Our target is a DUF4936 domain-containing protein from Rhodocyclales, and the chain shown here may be just one domain of it. The binder is a nanobody, and we change it a step at a time. Every structure and every outcome you hear about is computed by a model; none has been measured in the lab.

Target sequence: MNLSHYYIYYPVRIGLEADLARALYNALAELQAQTGIAGRVLRKADDPWTWMEIYENVTDVPAFDAALEQAIEHHGLLRFVDEGGRRHTERFVPCA

Starting nanobody: QVQLVETGGGLVQAGGSLRLSCAASGNIFNISYMGWYRQAPGKQRELVAAIARGGKAKYADSVQGRFTISRDNAKNAVYLQMNSLTPEDTAVYFCNALNWQDGRLYLIQYYWGQGTQVTVSS

In silico complex, binder last:
């Protein structure tokens, strides 16, 4: 069974980090309740305005995609992306 | 807790230069970036420049090319070199730091200095 792993990164509007962290805290709780997937949030070590959301071991991709889209809208996550940037979503599966 | 102390403000003629300094002390190991904001009378506080531990910097459009932010990681200090000053740069300049404690809750803390006045006369 191929598990999918999501790596989502974006530039964060400087000064909105606390508001984004609060919105992500609530979005991660919603996603875990709906999908069972516990997400993580990281920042790029040398560029703290690039953040990454990580969601691993996703078995039901269509259901997770729908839940993620709903969480993004519900918590207004696009508001925190810096001008000229976007959420880059990359889904990986194991090699072989 | 993080304490920030600014120095270097003052009065300068238009076209002149000033260099602001900000030293950080206390629990400094979790500082993600440091920077400068400014607030003119009757206006909202606005970003001027920020610099990450690794040296990546960001600038407001209004100061790009005139101001340079730099960081001395050994001294936990940031500096703002302000060149080609105009009366529109007159404001109180505040040093800030964003502290993020990894491995715990998504807790982000902003720390602010007391501010230093910069006055640019025409």
């Amino acid at each position: 069974m191929n598990l999918s792993h999501y790596y989502i990164y974006y530039p964060v509007r400087i000064g909105l980090e606390a508001d984004l962290a609060r919105a992500l805290y609530n979005a991660l709780a919603e996603l875990q309740a709906q999908t069972g997937i516990a997400g993580r949030v990281l920042r790029k070590a040398d560029d703290p305005w690039t953040w990454m959301e990580i969601y691993e071991n996703v078995t039901d991709v269509p259901a997770f995609d729908a839940a993620l889209e709903q969480a993004i809208e519900h918590h207004g996550l696009l508001r925190f992306v810096d001008e000229g940037g976007r959420r880059h979503t990359e889904r990986f599966v194991p090699c072989a | 807790q993080v304490q920030l102390v600014e120095t270097g403000g003052g009065l300068v003629q238009a076209g002149g230069s000033l260099r602001l300094s900000c030293a950080a002390s206390g629990n400094i190991f979790n500082i993600s970036y440091m920077g400068w904001y400014r607030q003119a009378p009757g206006k909202q506080r606005e970003l001027v420049a920020a610099i990450a531990r690794g040296g990546k910097a960001k600038y407001a459009d209004s100061v790009q090319g005139r101001f340079t932010i730099s960081r001395d990681n050994a001294k936990n200090a940031v500096y703002l070199q302000m060149n080609s000053l105009t009366p529109e740069d007159t404001a109180v300049y505040f040093c800030n730091a964003l502290n993020w404690q990894d491995g715990r809750l998504y807790l982000i803390q902003y720390y602010w200095g007391q501010g230093t006045q910069v006055t640019v006369s025409s």

Residues are numbered straight along each chain, not by an antibody scheme.

Let's look at how the starting design sits. The target offers a helix carrying E17, A18, A21 and Y25, the loop just before it with I14 and G15, a strand surface with R43 and W51, and a second loop running D46, D47, P48, W49. The binder's CDR1 tyrosine, Y33, lies against I14, E17, P48 and W49 and hydrogen-bonds to E17. From CDR2, A50 and A52 sit on the W49 loop, K56 pairs its charge with the target's D47, and K58 does the same with D82. CDR3 covers the helix and strand: L98 touches E17, W100 covers R43 and W51, D102 forms a salt bridge with R43, Y106 meets Y25, I108 nestles among E17, A18 and W51, and Y110 hydrogen-bonds to E17 and to the backbone of E17 and A18.

This design is our first template. A substitution joins the template only if the prediction ranks it higher.

## Trial 1: I108V

We begin in CDR3 with I108V. Binding verdict for I108V in the binder: predicted steady, so the template stays as it is. I108 touches the target's E17, A18 and W51. The valine keeps E17 and A18 but loses W51, probably because it is one carbon shorter. Here, that lost contact carries no visible predicted cost.

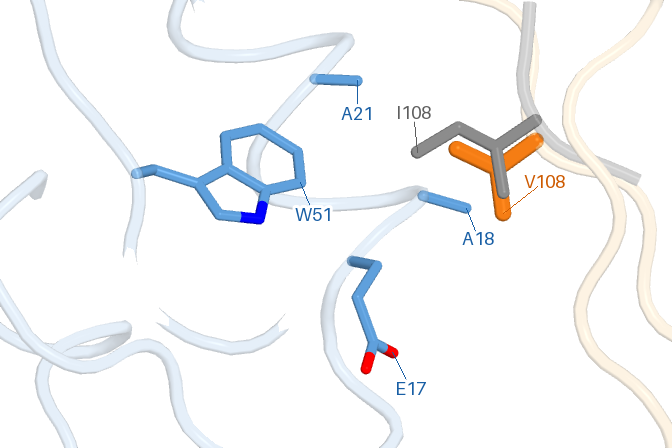
Close-up of I108V, with the old side chain in gray, the new one in orange and the target's E17, A18, A21 and W51 in blue. Dashes in these pictures mark polar contacts in a single prediction; the text follows the consensus of the predictions, so the two can differ.

## Trial 2: Y33T, Y106S

Now two tyrosines go at once, Y33T in CDR1 and Y106S in CDR3. Once the pair is introduced, the predicted interaction between binder and target weakens, and the template is unchanged. Y33 had four target neighbors and a hydrogen bond to E17; T33 keeps only W49. S106 still touches Y25. The binder's K58 also loses its salt bridge with the target's D82. The likely reason is lost aromatic surface, but with both changes made together we can't say which one matters more.

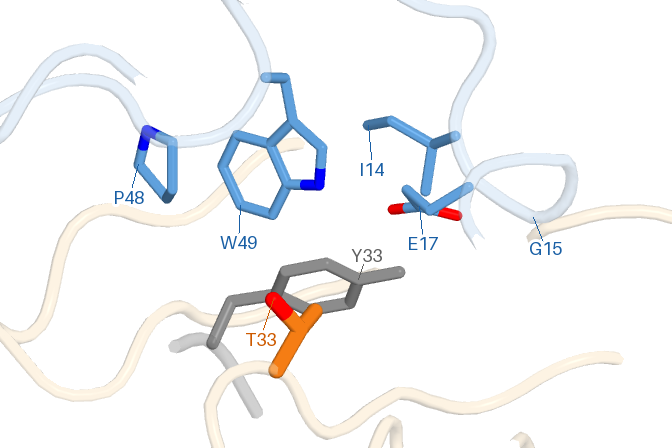
Close-up of Y33T, with the target's I14, G15, E17, P48 and W49.

## Trial 3: A52L, L98K

Next come A52L in CDR2 and L98K in CDR3. Entry for this pair against the target: a predicted regression from the running best, and a large one. The template holds. A52 sits on the target's P48 and W49, and L98 on E17. The variant's placement is too uncertain to read new contacts from, so the structure can't tell us why it falls, or which substitution is to blame.

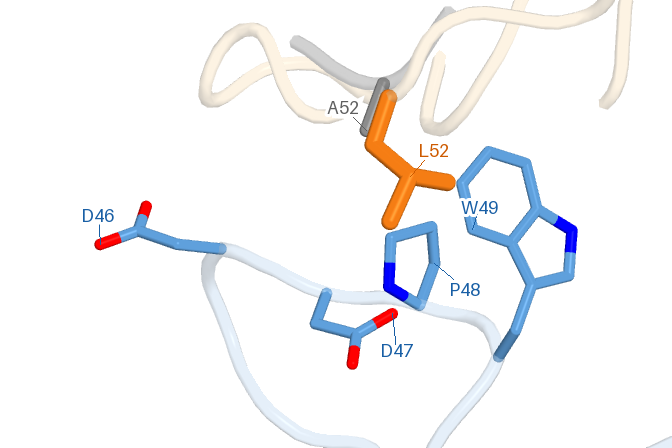
Close-up of A52L, the variant laid onto the earlier design's pose, with the target's D46, D47, P48 and W49.

## Trial 4: L98V

Back to position 98, this time alone, with L98V. Applied to the running best, L98V is predicted to favor binding, and it becomes part of the new template. Oddly, V98 gives up the leucine's contact with the target's E17 and makes no lasting one of its own. Elsewhere, the binder's A50 now reaches I14 and Y110 reaches G15. Perhaps the smaller side chain lets its neighbors settle closer, though the contacts alone don't prove it.

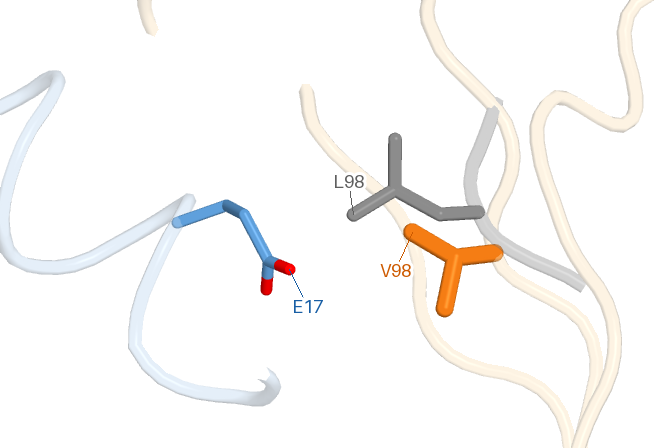
Close-up of L98V, with the target's E17.

## Trial 5: I108V

With a new template, I108V gets a second hearing. As far as binding the target goes, I108V is now predicted to be detrimental, and the template keeps its isoleucine. The contact change at 108 is the same as before: E17 and A18 stay, W51 goes. The binder's L105 picks up the target's Y25, evidently without making up the difference. The shorter side chain plausibly leaves W51 less well covered, but the contacts don't explain why the verdict differs from the first time.

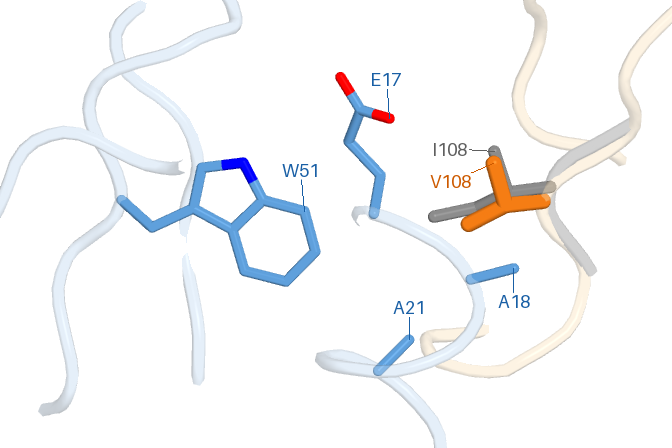
Close-up of I108V in the newer template, with the target's E17, A18, A21 and W51.

## Trial 6: Y110P

We move two residues along to Y110P. Y110P on the binder: predicted binding is down against the running best, so the tyrosine stays. In this template, the side chain of Y110 hydrogen-bonds to E17 and to the backbone of G15, E17 and A18, while resting on G15 and A18. P110 has no dependable contact with the target. Proline's side chain has no hydrogen-bonding group, which likely accounts for much of the loss.

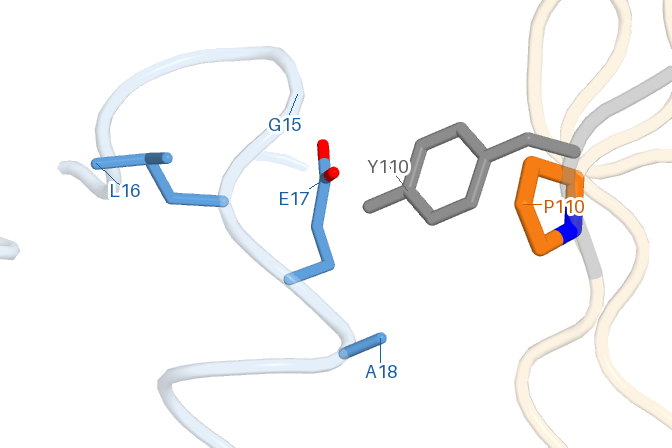
Close-up of Y110P, with the target's G15, L16, E17 and A18.

## Trial 7: Y33I, I108L

This trial pairs Y33I in CDR1 with I108L in CDR3. Binding verdict for the two together: predicted to be much worse, and the template stands. I33 keeps P48 and W49 but loses I14, E17 and the tyrosine's hydrogen bonds to E17 and the backbone of G15. L108 actually holds all the isoleucine's contacts and adds A21, while L105 gains L24 and Y25. So the loss of polar contacts at 33 is a plausible cause, though the pairing leaves it unproven.

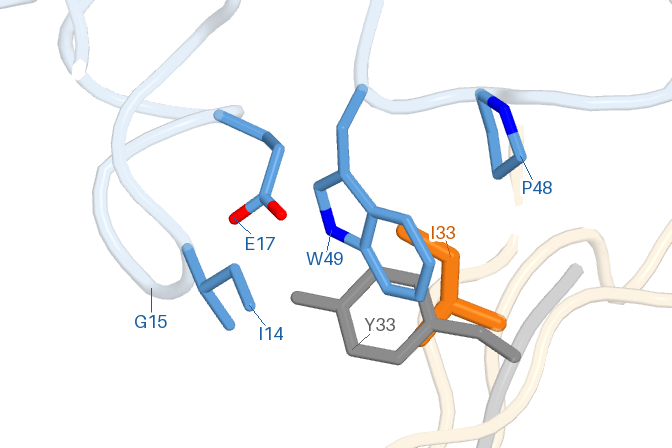
Close-up of Y33I, with the target's I14, G15, E17, P48 and W49.

## Trial 8: Y110D

Here is position 110 again, now as Y110D. Once it is introduced, the predicted interaction weakens sharply, and the template is kept. The tyrosine's hydrogen bonds all disappear, and D110 only grazes G15 and A18. Aspartate is small and negatively charged, and the target's E17 close by is negative too, so repulsion probably adds to the lost contacts.

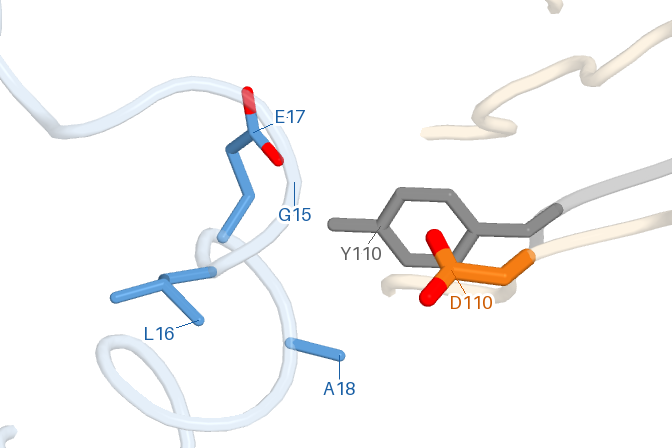
Close-up of Y110D, with the target's G15, L16, E17 and A18.

## Trial 9: A52M

Back in CDR2 we try A52M by itself. Entry for A52M against the target: a steep predicted regression from the running best, so A52 remains. This is a good one to puzzle over, because M52 still touches P48 and W49 and even adds D47. Meanwhile the binder's K56 loses its packing against that same D47. A long side chain here may simply crowd its surroundings; more contacts don't guarantee a better predicted fit.

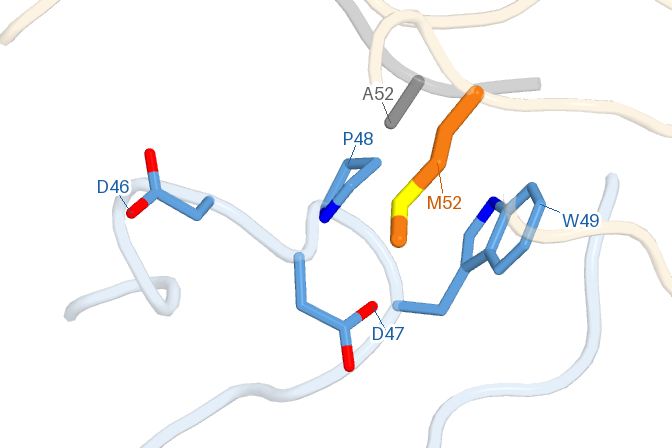
Close-up of A52M, with the target's D46, D47, P48 and W49.

## Trial 10: K56L, W100M

Two big side chains change together: K56L in CDR2 and W100M in CDR3. Applied to the running best, the pair is predicted to favor binding, and both enter the template. L56 gives up the lysine's salt bridge with the target's D47 but lies against both D47 and W49. M100 loses W51, keeps E17, R43 and P48, and gains a hydrogen bond from its own backbone to R43. The binder's D102 also forms a salt bridge with R43. Greasy contact with W49 may repay the lost charge pair, but nothing here separates the two substitutions.

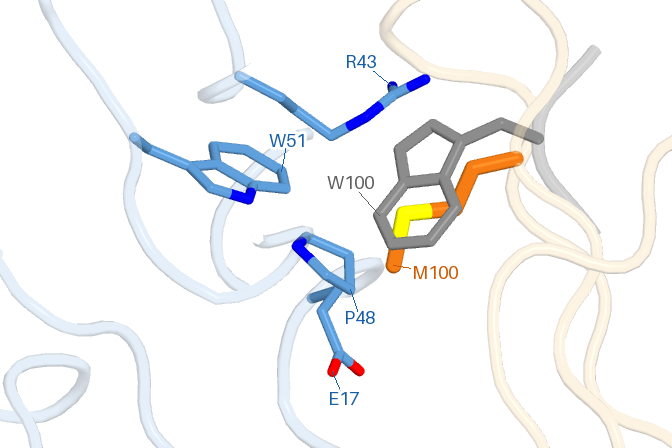
Close-up of W100M, with the target's E17, R43, P48 and W51.

## Trial 11: A52S, G54A

We stay in CDR2 for A52S and G54A. As far as binding the target goes, the pair is predicted to be neutral, and the template doesn't move. S52 keeps the alanine's contacts with P48 and W49, and A54 adds one with D46. Both changes are small, which fits a small effect.

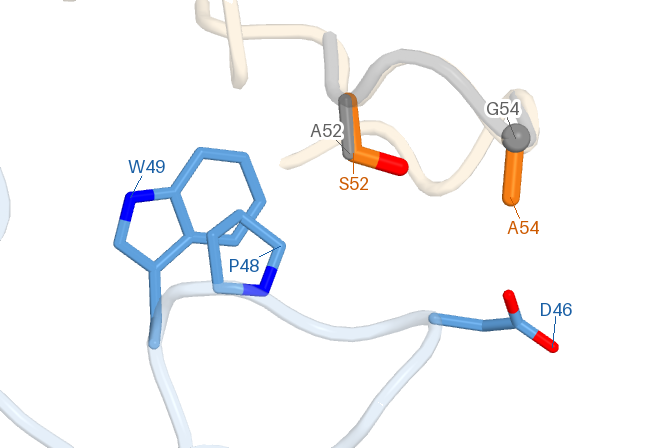
Close-up of A52S and G54A, with the target's D46, P48 and W49.

## Trial 12: S32A

In CDR1 we take S32A. S32A on the binder: predicted binding is flat against the running best, and the serine stays in the template. Before and after, residue 32 makes only a glancing contact with the target's P48. The serine's hydroxyl has no partner on the target, so losing it probably costs little.

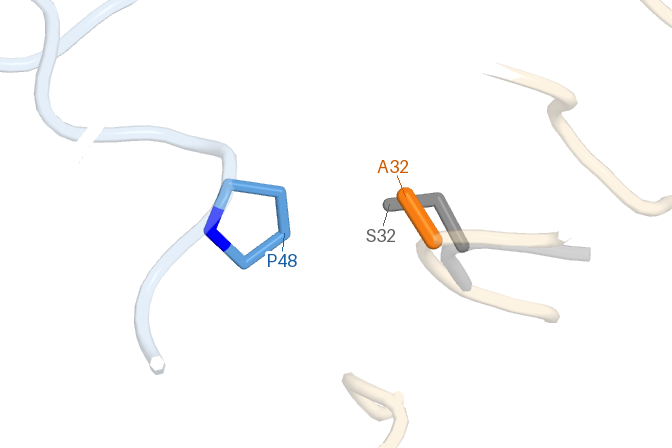
Close-up of S32A, with the target's P48.

## Trial 13: I108V, Y110D

Two familiar substitutions now arrive together, I108V and Y110D. Binding verdict for the combination: predicted worse, with no change to the template. V108 keeps A18, loses E17 and W51, and picks up A21 and R22. D110 still touches A18 and finds a salt bridge with the target's R22. But Y33 trades its hydrogen bonds to E17 and the backbone of G15 for ones to W51 and the backbone of P48. The new charge pair apparently doesn't make up for what the tyrosine at 110 provided.

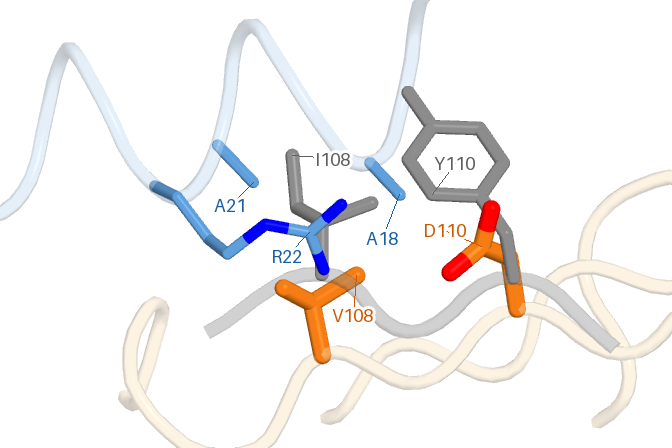
Close-up of Y110D and I108V, the old binder laid onto the new pose, with the target's A18, A21 and R22.

## Trial 14: A50V, Y110Q

Next, A50V in CDR2 joins Y110Q in CDR3. Once both are introduced, the predicted interaction weakens severely, and the template holds. V50 touches the same I14 and W49 as the alanine did. Q110 keeps only A18, with none of the tyrosine's hydrogen bonds, and Y33 again shifts its own toward W51 and P48. Glutamine is polar but has no aromatic ring, which may be why it can't stand in. The extra bulk at 50 could also contribute.

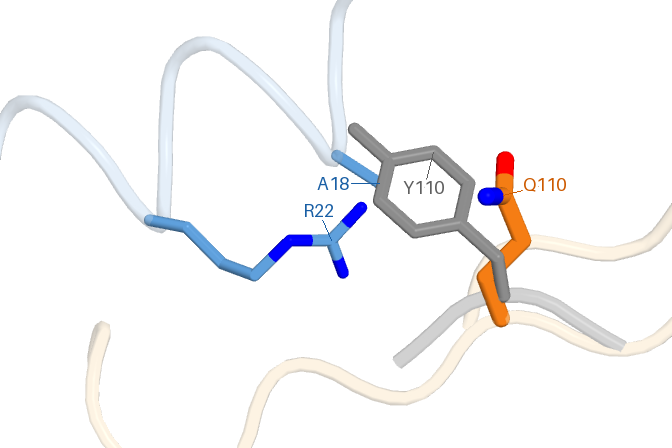
Close-up of Y110Q, the old binder laid onto the new pose, with the target's A18 and R22.

## Trial 15: L56F, Y110V

This time it is L56F in CDR2 with Y110V in CDR3. Entry for the pair against the target: a large predicted regression from the running best, and neither is kept. F56 holds the leucine's contacts with D47 and W49. V110 has no lasting contact at all, and it can't form the tyrosine's hydrogen bonds. That makes 110 the likelier source of the loss, though F56 isn't cleared.

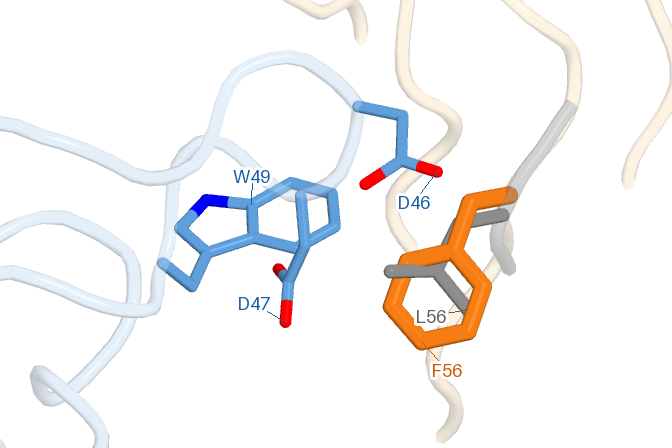
Close-up of L56F, with the target's D46, D47 and W49.

## Trial 16: Y106W, Y110G

Both substitutions here are in CDR3, Y106W and Y110G. Applied to the running best, they are predicted to disfavor binding, so both tyrosines stay. Y106 touches A21 and Y25 on the target's helix, and W106 holds neither steadily. G110 has no side chain to replace the tyrosine's contacts and hydrogen bonds. Both sites lose their grip, so the blame can't be divided.

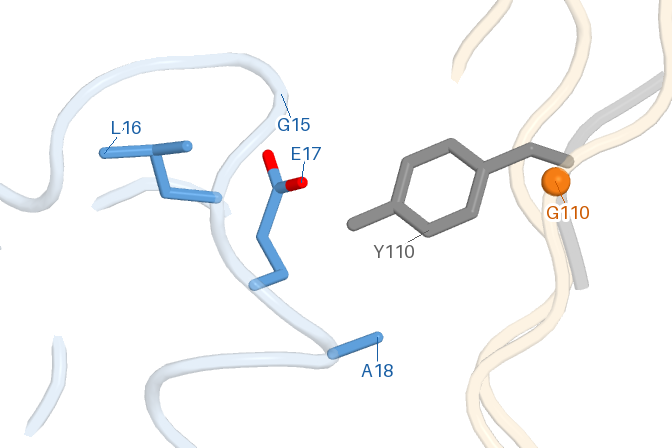
Close-up of Y110G, with the target's G15, L16, E17 and A18.

## Where we end up

The best design carries three substitutions, L98V, K56L and W100M, and its predicted binding is far better than the starting nanobody's.

Best design: QVQLVETGGGLVQAGGSLRLSCAASGNIFNISYMGWYRQAPGKQRELVAAIARGGLAKYADSVQGRFTISRDNAKNAVYLQMNSLTPEDTAVYFCNAVNMQDGRLYLIQYYWGQGTQVTVSS

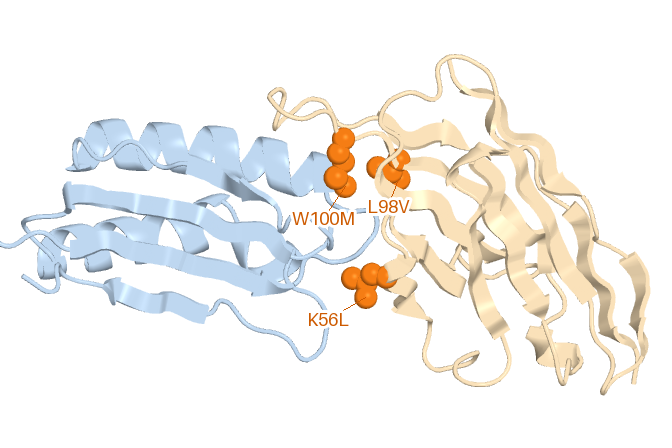
The whole final complex, with the target in pale blue, the binder in pale orange, and the side chains that differ from the start as orange spheres.

## What this target wants from a binder

The predictions favor, above all, a tyrosine at 110. Its ring and hydroxyl meet the start of the target's helix, around G15, E17 and A18. Proline and aspartate each do worse alone, and glutamine, valine and glycine do worse in company.

Y33 looks like a second anchor, reaching I14, E17, P48 and W49. Threonine and isoleucine both lose contacts there, though each was tried alongside another change. Y106 also seems worth keeping against A21 and Y25, with the same caution.

Near P48 and W49, keep position 52 small. Alanine serves, serine is tolerated beside G54A, and methionine alone is strongly disfavored. At 56, leucine lies well on D47 and W49. It arrived with M100, so the two share the credit.

At 108, isoleucine is the safe choice: valine is neutral in one template and worse in the next. At 98, valine is favored over leucine even without touching the target, a reminder that a residue can matter through its neighbors.

What to avoid, then, is bulk at 52, the loss of the tyrosine at 110, and a negative charge there beside E17. Whether any of this holds in a test tube is still an open question.